The target was a DUF4238 domain-containing protein from Pseudomonadota.

Target sequence: MTVLPRLILLHKQATSGRVRFLCPGSGVVAFKPLPALSALRDEDYSPTIQFHPTAVVREAEIQLGLAEGAIEPVADFQAWVDTPEGDLPVLLAAFVGIDPPFAAAERIHARFIAITESRQLSELERNLLRRAYEHVLG

Starting minibinder sequence: NELENLFKLLDMFDADIAEYILDEYIDDGYDDPEIINFMRSLIKKKERQGGGSSRRRQRLRRYRRLRRQ

In silico complex, binder last:
């Protein structure tokens, strides 16, 4: 069974380096919660399976009502979540543009959060955000 | 409590990123000097324990300077 990847979606402001994460509902892995009993695999877990991010990025643009090219994949980031149905890859992608697409987020009842606003997230998702934040600031 | 939450967040990161997050928190309006000074002392202790990257720290400090201009 092939499991489709999920995305963490972020905006990094070029001048300030300020990072905001799209938070649909209560989580940051778009666009629905991770399954119950999920656990984040270690950072050195690196199966040889490759995923092409273009398809999942396009689906994210469609769900947000954004034009093609509004979201770009962030290279060299991949996390794995152990779920009851198998390993789930989590990729990283960033919104193109000077500002976050706040109106698009509002249309789907999502919001952008800074790393300082992550206290409501599960430990799994806080660790995913830690990795993503370190990656884009890196 | 808010102090505990901030501590947990900063503790997740190396000292260079923790310093950057604390500065972002202050820029967003947090201004309790006792808590800020406490958190800076914890970050300094993390640096002594081998936390962070010198090159990344310089880049993050440049971001902050540009944002404040």

All structures and binding changes here came from computational prediction, and none was measured.

## Candidate 1

Arg59→Tyr predicted binding outlook: likely negative. In the binder's fourth helix, Arg59 had hydrogen-bonded to the backbone of target Leu137 and Gly138. Tyrosine bonded to target Lys12 instead, and binder Glu24 gained a bond to target Tyr133. These apparently did not replace arginine's hold on the end of the target chain, so the starting design remained the incumbent.

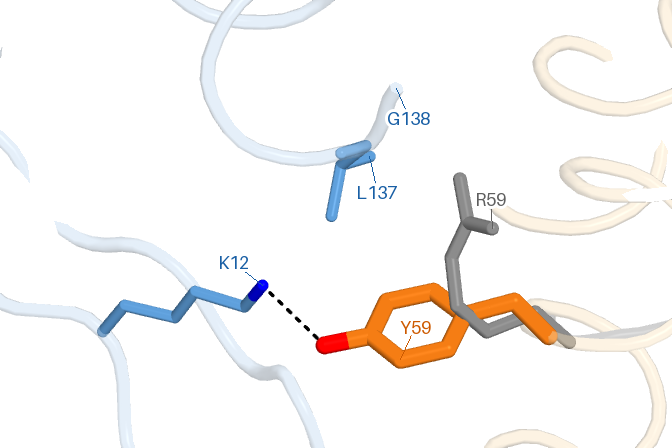
Arg59→Tyr with target Lys12, Leu137 and Gly138; close-ups show the old side chain in gray, the new one in orange and target residues in blue. The close-ups each come from a single predicted structure, whose polar contacts are dashed; the discussion ignores those that don't recur across predictions.

## Candidate 2

After Leu66→Ala, the predicted affinity for the target was higher. Both side chains, in the fourth helix, only grazed target Thr15, so the contacts did not explain the gain. This candidate became the incumbent.

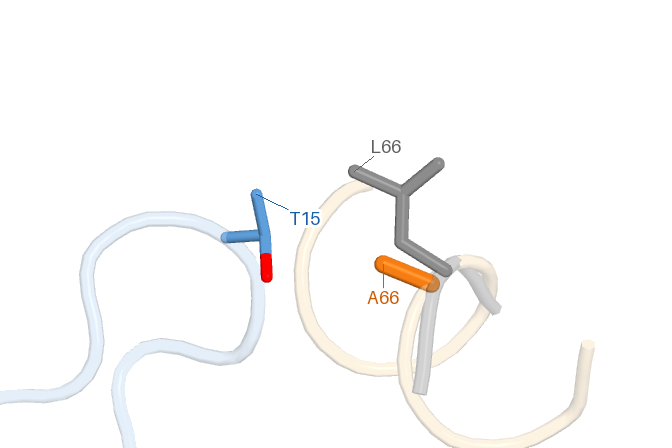
Leu66→Ala beside target Thr15.

## Candidate 3

Logged Glu47→Arg. Predicted affinity for the target: about the same. Neither residue at this third-helix position engaged the target steadily. Binder Arg67 lost its contact with target Ser16 at no evident cost, and the incumbent stayed.

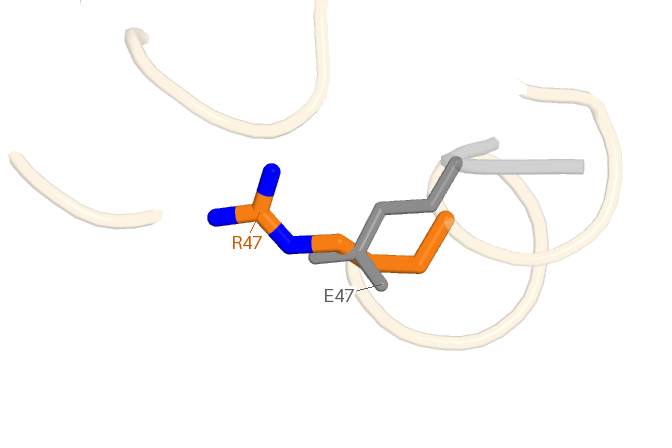
Glu47→Arg, with no target residue near enough to draw.

## Candidate 4

For Phe13→Gln/Ala66→Tyr, the computed binding outlook was strongly negative. Phe13, in the loop after the binder's first helix, had rested against target Arg130, Tyr133 and Glu134, while Ala66 lay at the edge of target Thr15. The variant could not be placed reliably on the target. Losing the ring's nonpolar surface or adding bulk at 66 could each have been responsible, and neither mutation was kept.

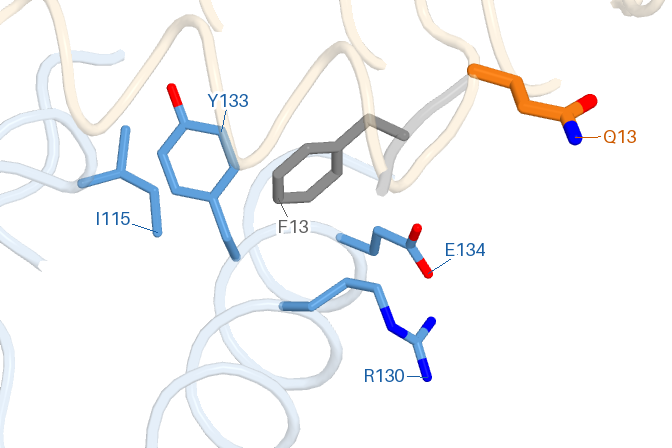
Phe13→Gln, overlaid on the earlier design's pose, with target Ile115, Arg130, Tyr133 and Glu134.

## Candidate 5

After Arg40→Lys, the modelled affinity was essentially unchanged. The swap preserved a positive charge in the third helix, and neither residue made lasting contact with the target. The incumbent stayed.

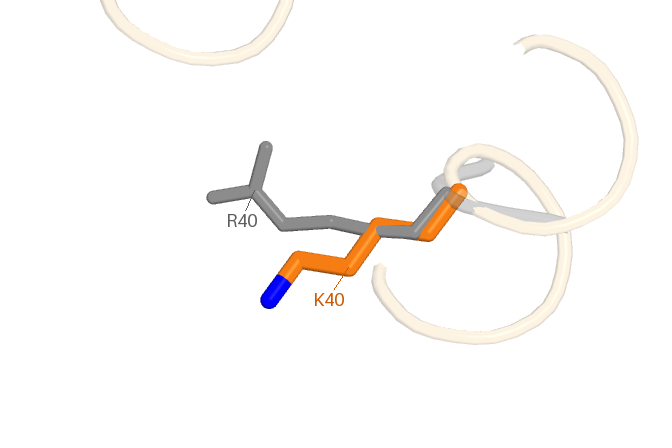
Arg40→Lys, with no target residue in drawing range.

## Candidate 6

Logged Arg56→Gln. Predicted affinity: much worse. Arg56, in the fourth helix, had only brushed target Leu137 and Gly138, yet the variant had no dependable bound arrangement. Such light contacts did not explain the drop, though the positive charge may have mattered near the target's C-terminus. The mutation was discarded.

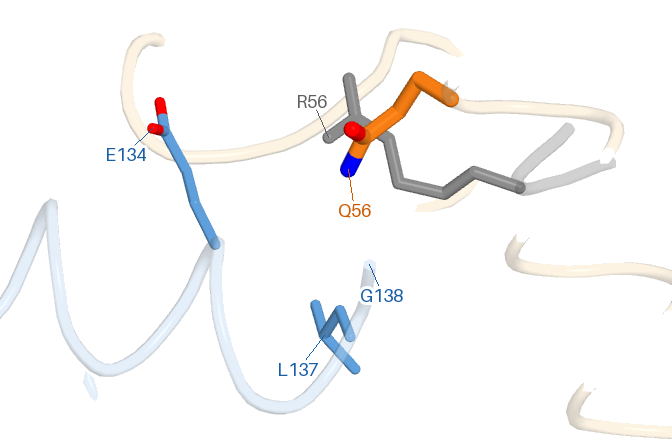
Arg56→Gln, overlaid on the earlier design's pose, with target Glu134, Leu137 and Gly138.

## Candidate 7

Asn5→Val/Phe13→Tyr had a strongly negative predicted binding outlook. Valine, in the first helix, still lay against target Arg119. Tyrosine kept the ring's contacts with target Arg130, Tyr133 and Glu134 and added a hydrogen bond to the Arg130 backbone.

Binder Leu9 also reached target Arg130, and binder Arg56 formed a salt bridge with target Glu134, but binder Asp14 came close to that same glutamate. Repulsion between the acids, or the cost of burying a hydroxyl, may have outweighed the gains. The mutations' effects could not be separated, and both were dropped.

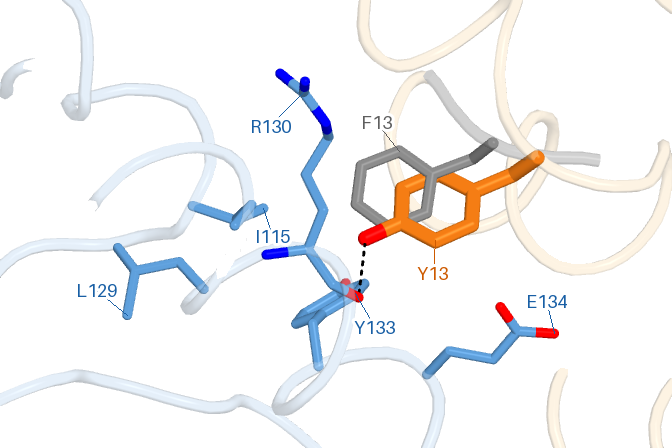
Phe13→Tyr with target Ile115, Leu129, Arg130, Tyr133 and Glu134.

## Candidate 8

After Tyr20→Phe/Arg40→Lys, the expected affinity was higher. In the second helix, Tyr20 had hydrogen-bonded to the backbone of target Ser16 and leaned on target Leu137. Phenylalanine lost the bond, kept Leu137 and also met target Gly17, while binder Arg67 took up a bond to the Ser16 backbone.

Lys40 made no steady contact and had been neutral alone, which pointed to Phe20 as the source of the gain. Removing the hydroxyl may have preserved the ring's fit while freeing Ser16 for another partner. Both mutations entered the incumbent.

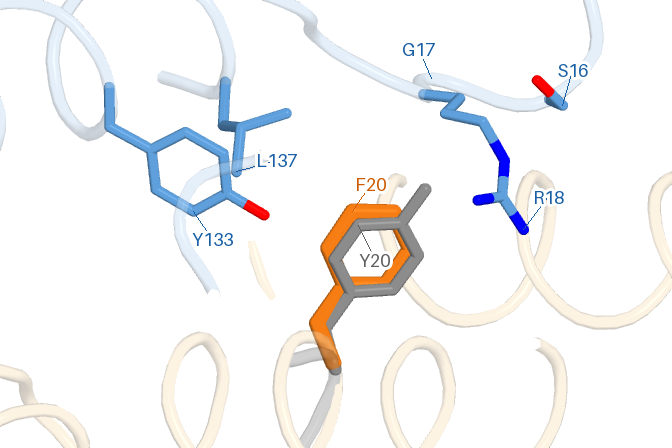
Tyr20→Phe with target Ser16, Gly17, Arg18, Tyr133 and Leu137.

## Candidate 9

Logged Asn1→Ser/Lys8→Glu/Phe38→Met. Computed affinity: roughly maintained. These positions, at the binder's N-terminus and in its first and third helices, had no persistent target contact before or after. The incumbent stayed.

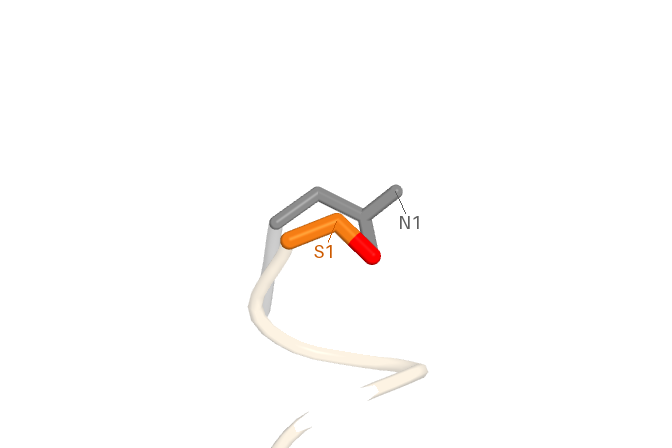
Asn1→Ser, with no target residue close enough to show.

## Candidate 10

The predicted binding outlook for Lys8→Glu/Glu47→Arg/Arg55→Glu was neutral. Charges were reversed in the first, third and fourth helices, but none of the old or new side chains held on to the target, which probably explained the tolerance. The set was not adopted.

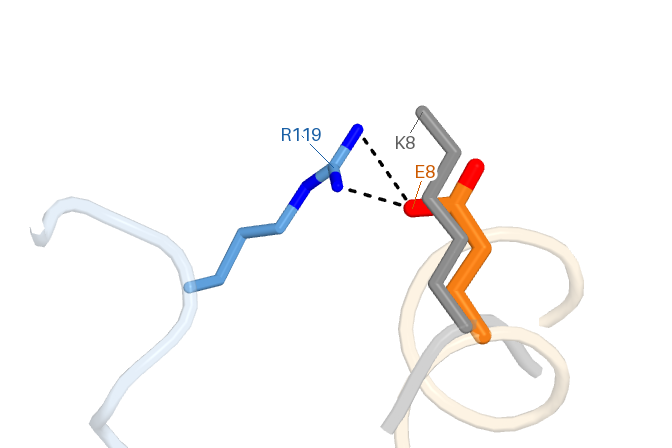
Lys8→Glu near target Arg119.

## Candidate 11

After Phe20→Gln/Tyr25→Leu, the predicted affinity was far lower. In the second helix, Phe20 had sat against target Gly17 and Leu137, while Tyr25 had only skimmed target Thr116. No convincing complex emerged for the variant. Polar glutamine was plausibly a poor substitute for a ring beside leucine, although the change at 25 may have contributed. Both were discarded.

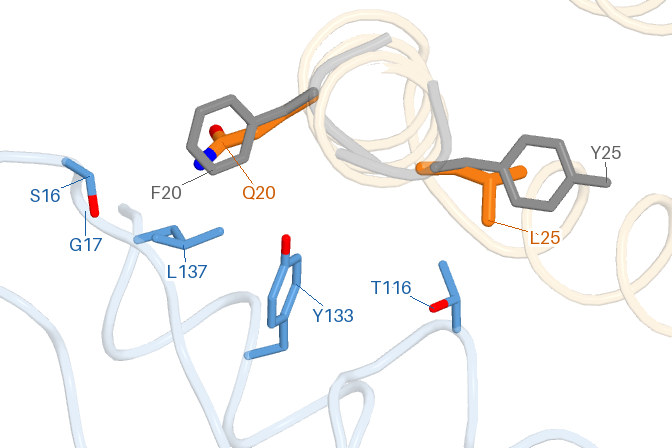
Phe20→Gln/Tyr25→Leu with target Ser16, Gly17, Thr116, Tyr133 and Leu137.

## Candidate 12

Logged Lys8→Glu/Phe38→Met. Modelled affinity: worsened. Glu8 formed a salt bridge with target Arg126, where lysine had made no stable contact, and position 38 stayed out of the interface. The contacts did not account for the decline, and the same pair had been neutral alongside Asn1→Ser. The incumbent stayed.

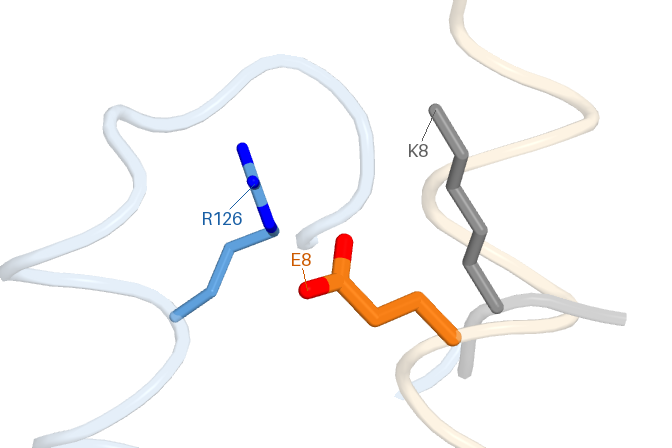
Lys8→Glu with target Arg126.

## Candidate 13

Asn1→Ser/Lys8→Glu/Glu47→Arg had a positive predicted binding outlook. None of the original residues had engaged the target steadily, and afterwards only Ser1 came within glancing reach of it, at target Arg119. That offered little explanation. Each mutation had also appeared in a neutral candidate, so none could be credited individually. All three joined the incumbent.

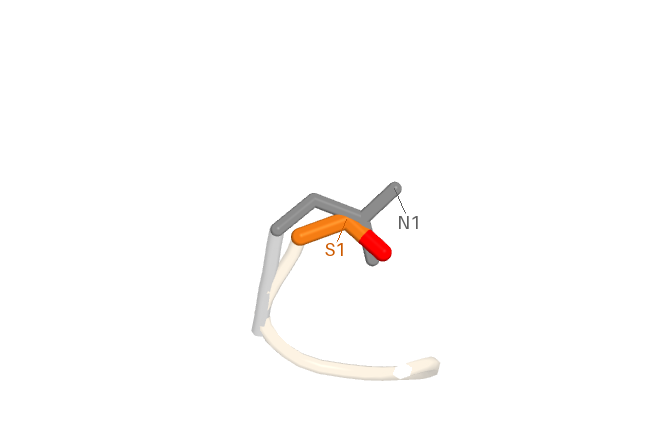
Asn1→Ser, with no target residue near enough to draw.

## Candidate 14

After Phe20→Ile/Arg56→Gly, the computed affinity was much lower. Phe20 had pressed against target Leu137, whereas isoleucine only grazed Leu137 and Tyr133. Glycine gave up Arg56's light contacts with target Glu134, Leu137 and Gly138.

The binder's fourth helix lost the Arg59 and Leu60 contacts with target Leu137, along with the Tyr63 hydrogen bond to target Lys12. New contacts from binder Leu6, Met12 and Phe13 evidently did not compensate. A smaller side chain at 20 and a helix-weakening glycine could both have loosened this side of the interface. Neither was kept.

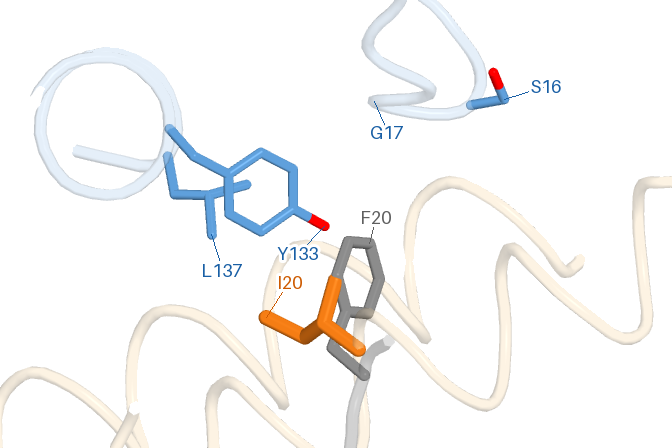
Phe20→Ile with target Ser16, Gly17, Tyr133 and Leu137.

## Candidate 15

Logged Phe20→Ile alone. Predicted affinity: sharply worsened. Isoleucine still met target Leu137, and binder Arg59 gained contact with target Gly138. However, binder Leu60 lost target Leu137, and binder Tyr63 lost both its packing and its hydrogen bond with target Lys12.

This mutation was therefore enough for a large drop. Hydrophobicity alone seemed insufficient at 20, where a flat ring may have helped seat the fourth helix. The incumbent stayed.

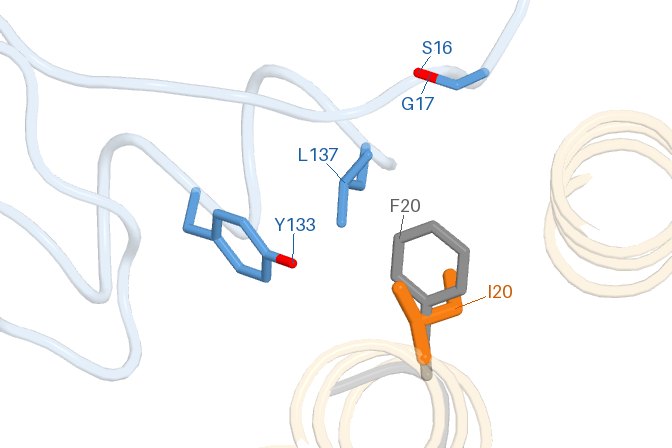
Phe20→Ile as a single mutation, with target Ser16, Gly17, Tyr133 and Leu137.

## Candidate 16

For Asn5→Ala/Phe13→Ile/Arg56→Gln, the modelled binding outlook was strongly negative. Alanine lost Asn5's hydrogen bond and packing with target Arg119 and only brushed target Arg126. Ile13 retained target Arg130 and Glu134 but lacked the ring's contact with Tyr133. Gln56 remained marginal, near target Leu137 and Gly138.

The first helix appeared to shift: binder Leu9 traded target Thr116 for Arg126, and binder Glu2 reached target Arg119 and Gln120. Binder Arg67 also lost its bond to target Ser16. Arg56→Gln had already been very costly alone, so the other mutations' shares were uncertain. The set was dropped.

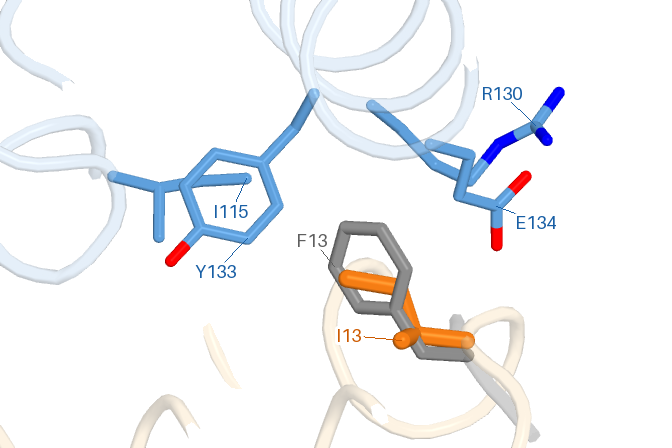
Phe13→Ile with target Ile115, Arg130, Tyr133 and Glu134.

## Candidate 17

After Tyr63→Phe, the expected affinity was lower. This fourth-helix ring still lay against target Lys12, Thr15, Ser16 and Gly17, but its hydrogen bond to Lys12 was gone. Binder Tyr25 settled against target Thr116 without making up the difference. Unlike the hydroxyl at 20, this one appeared useful, and Tyr63 was retained.

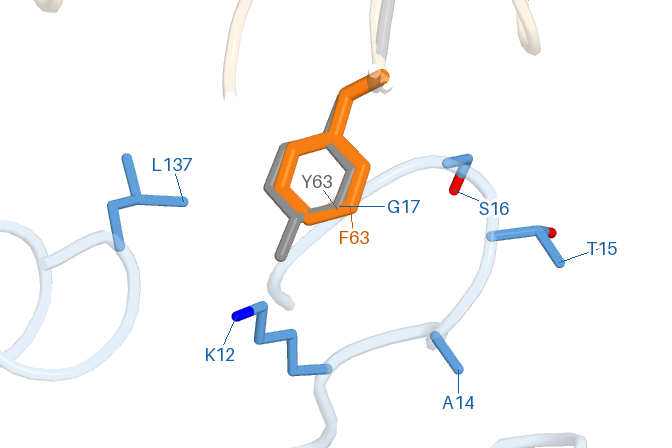
Tyr63→Phe with target Lys12, Ala14, Thr15, Ser16, Gly17 and Leu137.

## Final design

Candidate 13 was the best overall, carrying Asn1→Ser/Lys8→Glu/Tyr20→Phe/Arg40→Lys/Glu47→Arg/Leu66→Ala. It was predicted to bind far better than the starting design, with a confidently modelled interface.

Final sequence: SELENLFELLDMFDADIAEFILDEYIDDGYDDPEIINFMKSLIKKKRRQGGGSSRRRQRLRRYRRARRQ

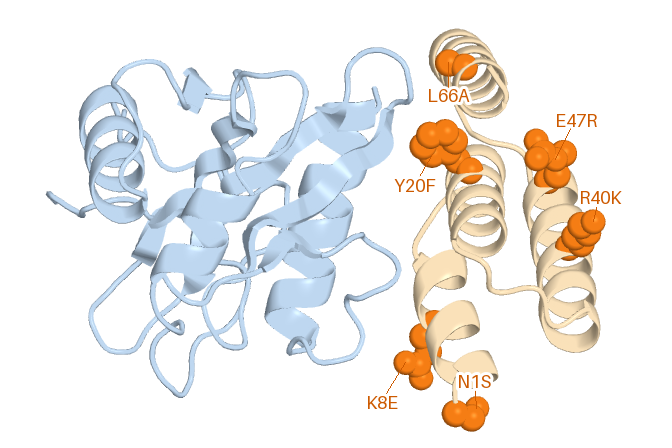
The final complex, with the target in pale blue, the binder in pale orange and side chains that differ from the start as orange spheres.

## What the target wanted

The predictions favored a nonpolar binder face against target Ile115, Tyr133 and Leu137, supplied by Leu9, Phe13, Ile17, Phe20, Ile21 and Leu60. At binder position 20, phenylalanine appeared better than tyrosine and was far better than isoleucine. Every replacement of Phe13 fared badly, though always alongside other mutations.

Around that face, the predictions favored keeping binder Arg59 for the backbone of target Leu137 and Gly138, Tyr63 with its hydroxyl for target Lys12, and Arg56 despite its light contacts. Alanine was preferred to leucine at 66. The final model also paired binder Asn5 with target Arg119, binder Arg67 with the target Ser16 backbone, and binder Glu24 and Asp28 with target Arg18 through salt bridges, though none of these was mutated alone.

The predictions argued against removing the rings at 13 and 20, replacing the arginines at 56 and 59, or assuming that a new hydrogen bond or salt bridge would help. Binder positions 40, 47 and 55, outside the interface, tolerated the substitutions tried.